Nanobody variants against a DUF4926 domain-containing protein

The starting design is a 120-residue nanobody (VHH) that sits across the strands of a DUF4926 domain-containing protein from Pseudomonadota and reaches the helices and loops beside them. All structures here are predicted, and each binding outcome is computed from them rather than measured.

Target sequence: MKYSLFDVVILTSDIPERGLKTGMKGAIIDVYSEQEEAYEVEFCDENGRTIDMLPLYANQLSPFE

Starting design: QVQLVESGGALVQPGGSLRLSCAASGFTDDYYTMSWYRQAPGKEREWVAAINSIGGYTSYEDSVKGRFTISRDDARNTVYLQMNSLKPEDTAVYYCARSPAGRSPGYEYWGQGTQVTVSS

Folding the sequences together gives this model.
């Protein structure tokens, strides 16, 4: 398992259908599957306002430091 | 076949309340996000609220926080949007959407929409 609840993550590739871009900061708000590394991720804009919430896989994310 | 059906849209006075429903049928996915979007005439569709399938975690767009509540009834495969303290700015067609895990990222299923009008 790569991420835990409330980890801060970075989107690693664009999702144009949602208006989400590489480098957007998000948070892990649920773990769907440890084996499949599937998560619910909440994304915020530059002002910290929530703009989307969707399921993503670990290979779409990187750690925020 | 899969289907999302919204209901509950109406004409209401400012300050009023409405509850929208979104009934899902035919879906077999276990991991998904249900969302409400809205689109006012001449504007782009905007995200309003979401709830995920397993944890029931909720999130809201800033302008509706404290006024709208998303919830679900798993036994009926239905998601609700309770809308309180309605304002004319909330006038829009409200759409329910479902984003399953394990499909193409960002892919969503959509309902046909339900009209909410807030006017004196």
């Amino acid at each position: 398992m790569k991420y835990s609840l409330f980890d801060v993550v970075i989107l690693t590739s664009d999702i144009p259908e949602r208006g989400l871009k590489t480098g957007m900061k998000g948070a892990i708000i649920d773990v769907y599957s440890e084996q499949e590394e599937a998560y619910e991720v909440e994304f915020c804009d530059e002002n910290g306002r929530t703009i989307d919430m969707l399921p993503l896989y670990a290979n779409q994310l990187s750690p925020f430091e | 076949q899969v289907q999302l059906v919204e209901s509950g849209g109406a004409l209401v006075q400012p300050g009023g309340s409405l509850r929208l429903s979104c009934a899902a049928s035919g879906f077999t996915d276990d991991y998904y996000t249900m969302s409400w979007y809205r689109q006012a005439p001449g504007k782009e569709r905007e995200w309003v609220a979401a709830i995920n399938s397993i944890g029931g975690y909720t999130s809201y767009e800033d302008s509706v926080k404290g006024r709208f509540t998303i919830s679900r009834d798993d036994a009926r495969n239905t998601v609700y949007l309770q809308m309180n303290s309605l304002k004319p700015e909330d006038t829009a067609v409200y759409y329910c959407a479902r984003s399953p895990a394990g499909r193409s990222p960002g892919y969503e299923y959509w309902g046909q929409g339900t009209q909410v009008t807030v006017s004196s």

Residues are numbered sequentially along each chain, not by an antibody scheme. The binder's CDR1 and CDR2 meet an acidic stretch of the strands, where Thr33, Asn52 and Ser59 hydrogen-bond to target Glu40, Asp30 and Glu42, respectively. Binder Thr33 and Ala50 lie against target Met53. In the framework, Trp47 rests on target Thr50 and Ile51, and Asp62 pairs with target Arg49. CDR3 contacts target Arg18, Pro55, Tyr57 and Gln60.

Each trial makes one substitution in the template, meaning the best design so far, and is judged against it.

Trial 1. E108R, in CDR3, is predicted to stabilize the complex greatly. Binder Glu108 forms a salt bridge with target Arg18. Arginine gives that up and brings like charges together, but it still lies against Arg18 and adds a hydrogen bond to the backbone of target Glu17. The backbone of binder Gly106 also gains a bond to Arg18. These new bonds may outweigh the lost charge pair. The variant becomes the template.

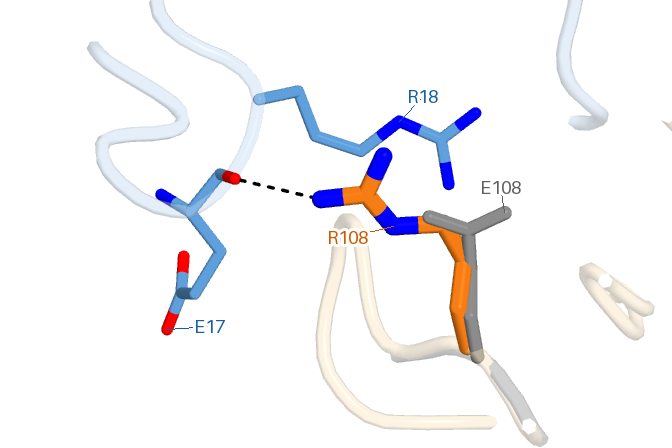
E108R beside target Glu17 and Arg18, with the old side chain in gray, the new one in orange and target residues in blue. Here and below, any dashes link polar atoms that lie close in one sampled model; the text goes by what most predictions agree on, which may be fewer bonds.

Trial 2. With N52H in CDR2, the nanobody is far less likely to bind, by the model. In the template, Asn52 hydrogen-bonds to target Asp30 and Tyr32 and fits against Tyr32 and Glu40. The histidine variant cannot be placed reliably, so its contacts are unknown. A bulkier ring probably cannot reproduce the bonding geometry of the small amide.

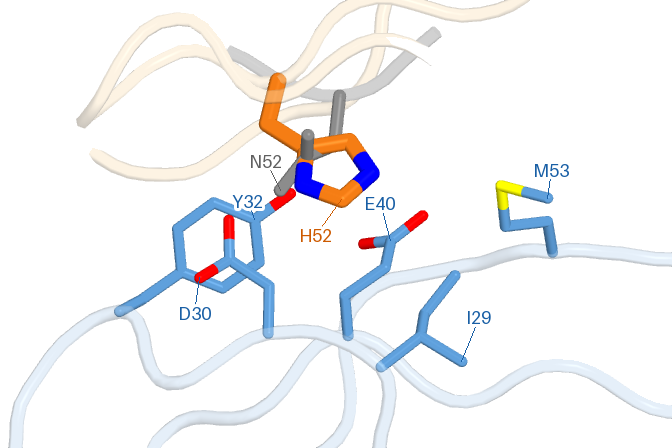
N52H with target Ile29, Asp30, Tyr32, Glu40 and Met53.

Trial 3. G106K, in CDR3, is predicted to destabilize the complex severely. The glycine's backbone bond to target Arg18 disappears, and lysine finds no lasting partner. Elsewhere, binder Ile54 gains contact with target Asp30, while Asn52 stops packing against target Tyr32. Glycine may permit a loop shape that presents the backbone to Arg18.

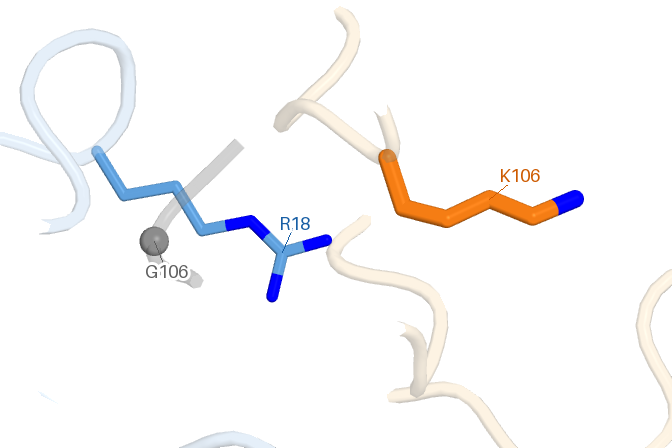
G106K near target Arg18, with the earlier binder overlaid on the variant's pose.

Trial 4. R108D makes binding less likely, by the model. Aspartate restores a salt bridge from CDR3 to target Arg18, but the bond to the target's Glu17 backbone goes, as does the one from binder Gly106 to Arg18. Other contacts rearrange, with gains that include a hydrogen bond from binder Tyr37 to Arg18. Both acids tried here trail arginine, which suggests that the backbone bonds are worth more than charge pairing.

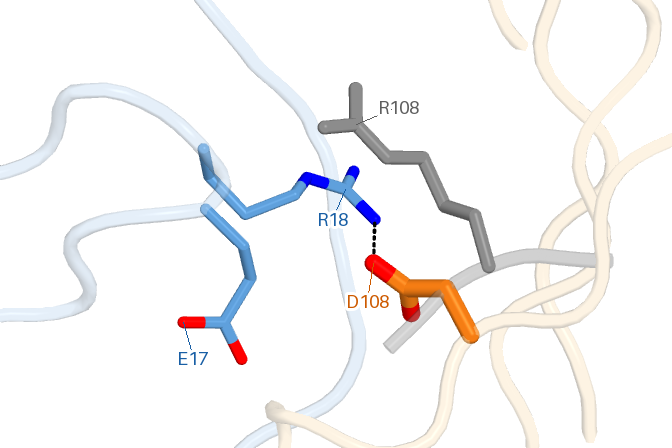
R108D with target Glu17 and Arg18.

Trial 5. The CDR2 substitution S59D is predicted to destabilize the complex strongly. The template's Ser59 hydrogen-bonds to target Glu42 and Thr50. Aspartate keeps the Thr50 bond but sets a negative charge beside Glu42, and binder Gly55 loses its backbone bond to target Asp30. Trading a hydrogen-bond donor for a repelling carboxylate is the likely cost.

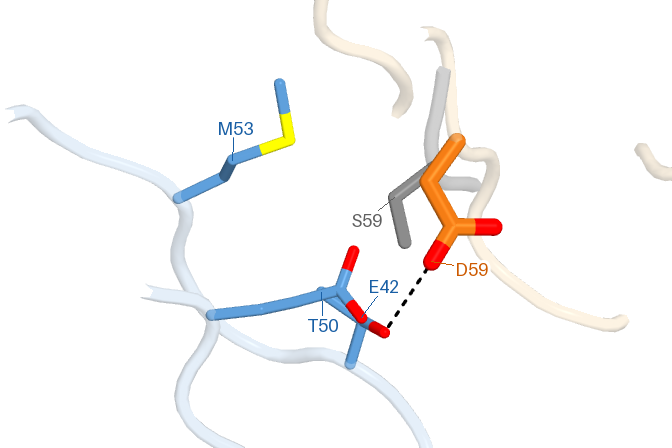
S59D with target Glu42, Thr50 and Met53.

Trial 6. T33V, in CDR1, leaves the design much less likely to bind, by the model. Binder Thr33 hydrogen-bonds to target Glu40 and nestles against Glu40 and Met53. With valine, no dependable binding arrangement emerges. Because valine is nearly the same size but has a methyl in place of the hydroxyl, the result points to the hydrogen bond as the important feature.

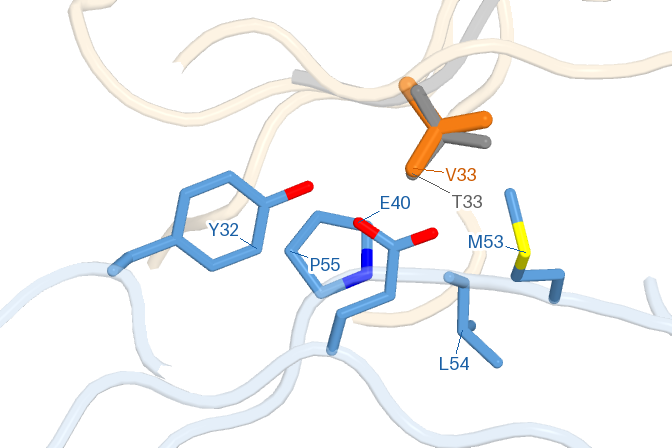
T33V among target Tyr32, Glu40, Met53, Leu54 and Pro55.

Trial 7. A50G, in CDR2, is predicted to destabilize the complex. The alanine methyl rests on target Met53, whereas glycine only grazes it, and binder Ser59 also loses its bond to target Thr50. Even this small hydrophobic contact appears useful, although added backbone flexibility could contribute to the loss.

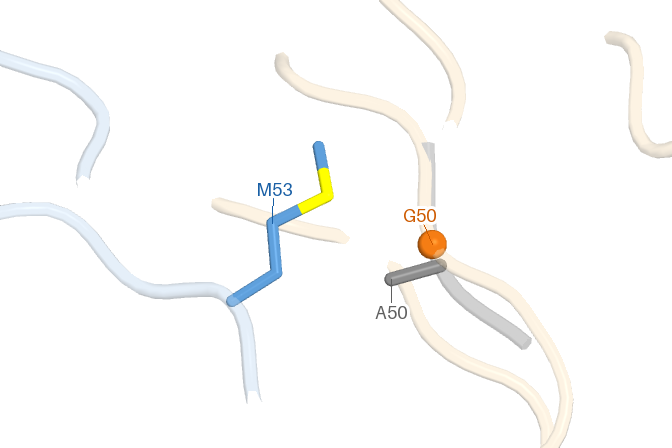
A50G beside target Met53.

Trial 8. By the model, S99K in CDR3 makes binding far less likely. Binder Ser99 hydrogen-bonds to target Arg18. The lysine variant docks differently, with the new side chain bonding to the backbone of target Ile29 and lying along Ile29, Asp30 and Met53. These contacts belong to another pose and do not simply add to the old interface, which may have no room for a long cation near Arg18.

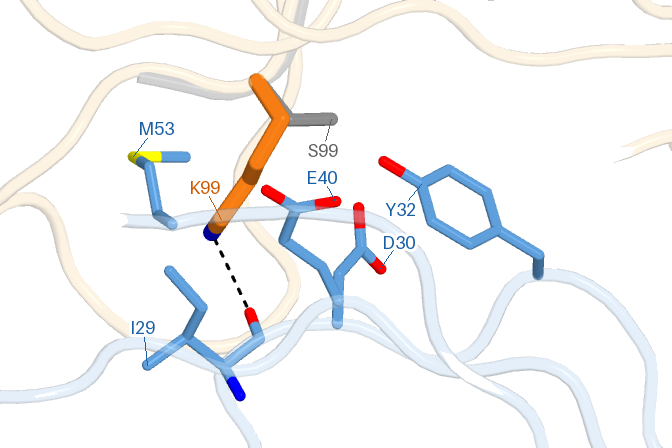
S99K with target Ile29, Asp30, Tyr32, Glu40 and Met53, the earlier binder overlaid on the variant's pose.

Trial 9. Y32R, in CDR1, is predicted to destabilize the complex greatly. The binder's Tyr32 bonds through its backbone to the target's own Tyr32, and the arginine variant has no trustworthy pose. Arginine could in principle make the same backbone bond, so that contact does not explain the result. The aromatic ring may help hold CDR1 in shape.

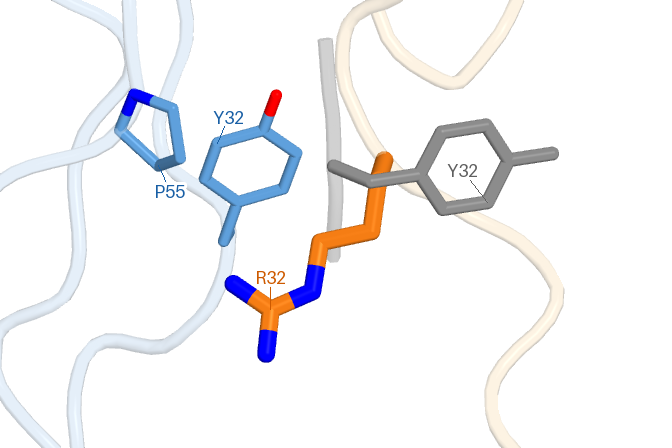
Y32R near target Tyr32 and Pro55, with the variant overlaid on the template's pose.

Trial 10. With I51K in CDR2, binding is much less likely, by the model. Both side chains only brush target Met53, yet other contacts fall away: binder Gly55 and Ser59 lose their bonds to target Asp30 and Thr50, respectively, and binder Asp62 no longer rests against target Arg49. The isoleucine probably supports CDR2 from within the nanobody, a role poorly suited to a charged residue.

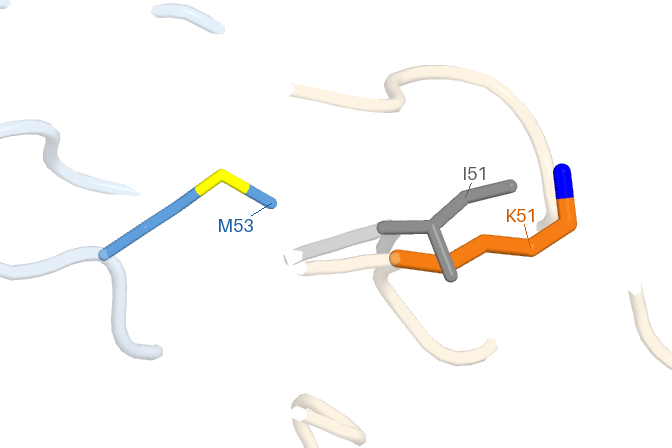
I51K near target Met53.

Trial 11. T33L is predicted to destabilize the complex. Leucine keeps this CDR1 position in contact with target Glu40 and Met53 but cannot hydrogen-bond to the acid. The pose shifts, costing binder Trp47, Ala50 and Asn52 their packing against target Thr50, Met53 and Glu40, respectively. Together with the valine result, this suggests that hydrophobic contact cannot replace the threonine hydroxyl.

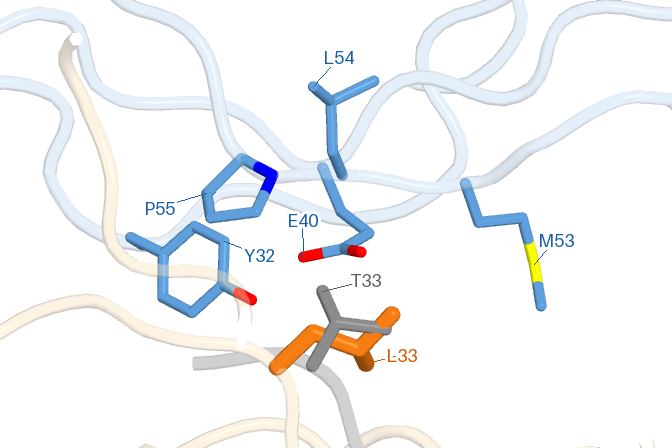
T33L among target Tyr32, Glu40, Met53, Leu54 and Pro55.

Trial 12. The CDR3 variant G102E is far less likely to bind, by the model. In the template, the Gly102 backbone hydrogen-bonds to target Tyr57. With glutamate, the nanobody's placement becomes uncertain. The loop may need glycine's conformational freedom, or may lack space for a charged side chain.

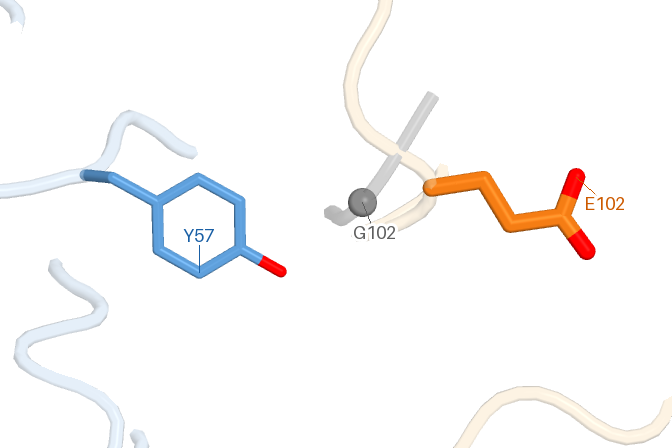
G102E beside target Tyr57, with the variant overlaid on the template's pose.

Trial 13. Y57F, in CDR2, is predicted to destabilize the complex severely. The binder's Tyr57 lies against target Ile29 and Asp30, and without its hydroxyl no convincing pose is found. The template shows no hydrogen bond from that group to the target, so the contacts leave the size of this effect unexplained.

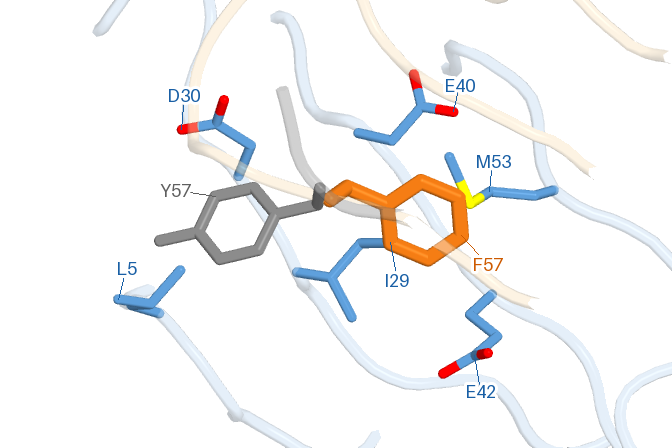
Y57F with target Leu5, Ile29, Asp30, Glu40, Glu42 and Met53, the variant overlaid on the template's pose.

Trial 14. A50M lowers the likelihood of binding, by the model. Like alanine, methionine at this CDR2 position contacts target Met53. However, binder Gly55 and Ser59 lose their bonds to target Asp30 and Glu42, and binder Asp62 loses its packing against target Arg49. The larger side chain may push the neighbouring surfaces apart. Since glycine also falls short, alanine seems to be about the size that fits.

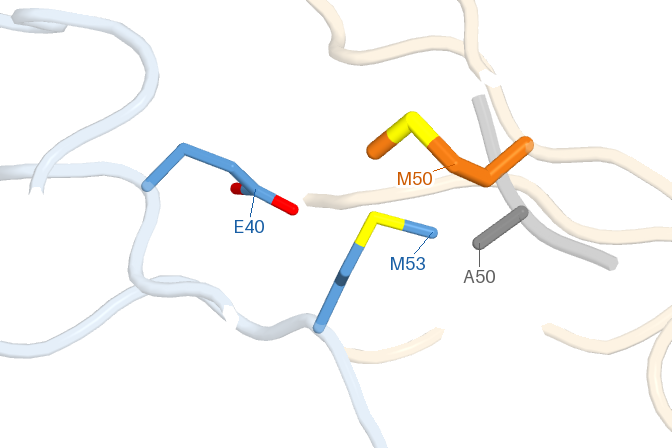
A50M with target Glu40 and Met53.

Trial 15. G55N, in CDR2, is predicted to destabilize the complex strongly. Binder Gly55 hydrogen-bonds through its backbone to target Asp30, whereas the asparagine variant cannot be positioned with confidence. Asparagine often tolerates the backbone angles that glycine adopts in turns, so lack of space may be part of the problem.

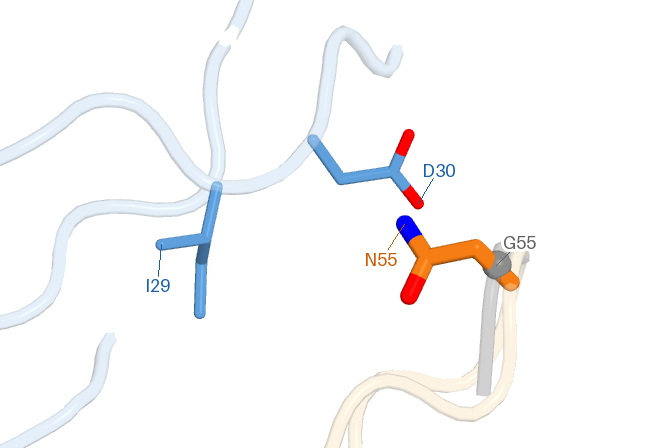
G55N near target Ile29 and Asp30, with the variant overlaid on the template's pose.

Trial 16. G55A makes the nanobody far less likely to bind, by the model. Adding just a methyl at the position that bonds to target Asp30 again leaves no reliable pose. Both substitutions are consistent with a tight CDR2 turn that needs glycine for its shape, its close approach to the target, or both.

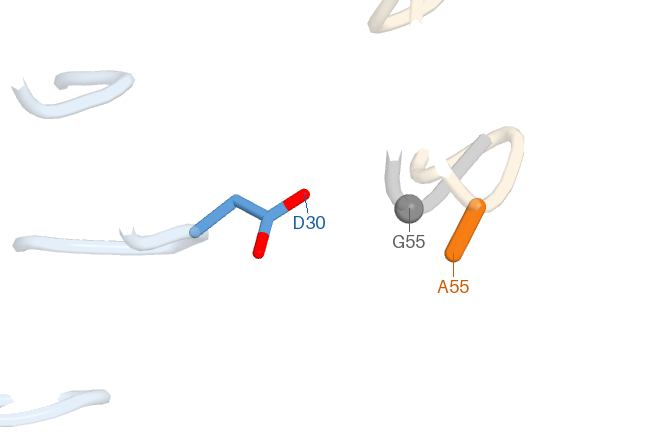
G55A near target Asp30, with the variant overlaid on the template's pose.

Trial 17. In CDR3, P100I is predicted to destabilize the complex. Neither residue makes more than glancing contact with target Pro55. Binder Ile54 gains packing against target Asp30, while binder Asn52 loses it against target Tyr32. This exchange does not clearly account for the outcome, and proline's rigidity may help organize the loop.

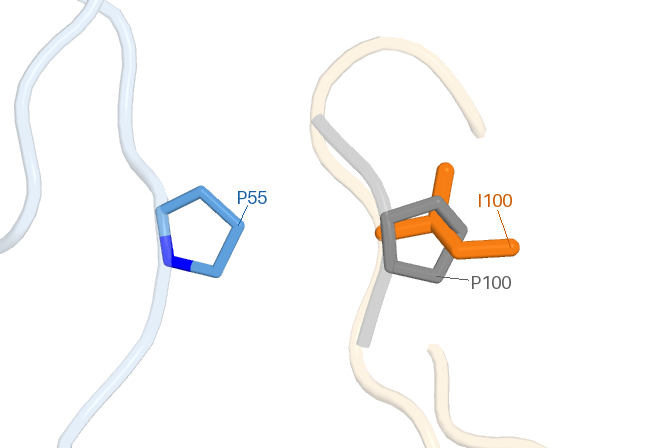
P100I beside target Pro55.

Trial 18. With A101L in CDR3, the design is more likely to bind, by the model. Binder Ala101 touches target Pro55 and Tyr57. Leucine keeps those contacts and also reaches target Leu56, so it probably covers this hydrophobic stretch of strand more fully. The substitution is carried into the template.

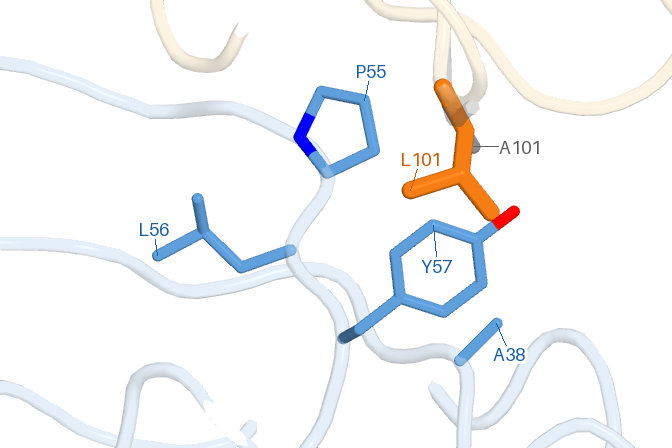
A101L with target Ala38, Pro55, Leu56 and Tyr57.

The best design overall combines E108R and A101L. Its interface is predicted with confidence, and by the model it is far more likely to bind than the starting design.

Final design: QVQLVESGGALVQPGGSLRLSCAASGFTDDYYTMSWYRQAPGKEREWVAAINSIGGYTSYEDSVKGRFTISRDDARNTVYLQMNSLKPEDTAVYYCARSPLGRSPGYRYWGQGTQVTVSS

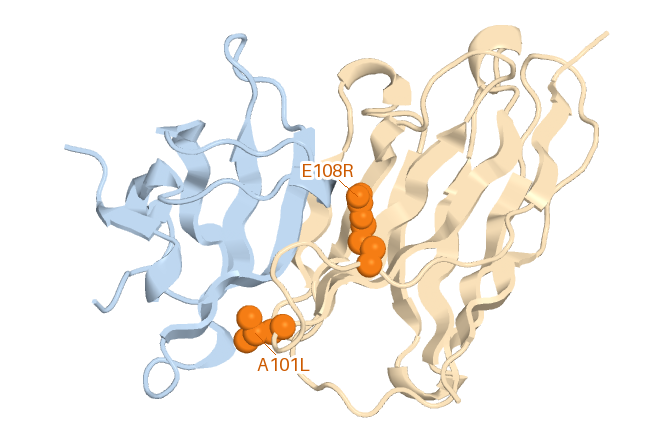
The whole final complex, with the target in pale blue, the binder in pale orange and the side chains from E108R and A101L as orange spheres.

Against this target, the predictions favor neutral hydrogen-bond donors opposite the acidic strands: binder Thr33 for target Glu40, Asn52 for Asp30 and Tyr32, and Ser59 for Glu42. They also favor hydrophobic side chains sized to their sites, with alanine at binder position 50 against target Met53 and leucine at 101 across target Pro55, Leu56 and Tyr57. Around target Glu17 and Arg18, they prefer binder Arg108, accompanied by Ser99 and the Gly106 backbone. Framework Trp47 and Asp62 remain in contact with the target, but neither is varied in these trials.

The predictions disfavor acids at binder positions 59 and 108, a purely hydrophobic side chain at 33, histidine at 52 and lysine at 99. They also argue for keeping binder Gly55, Gly102 and Gly106, along with Tyr32, Ile51, Tyr57 and Pro100, whose computed importance is greater than their direct contacts suggest.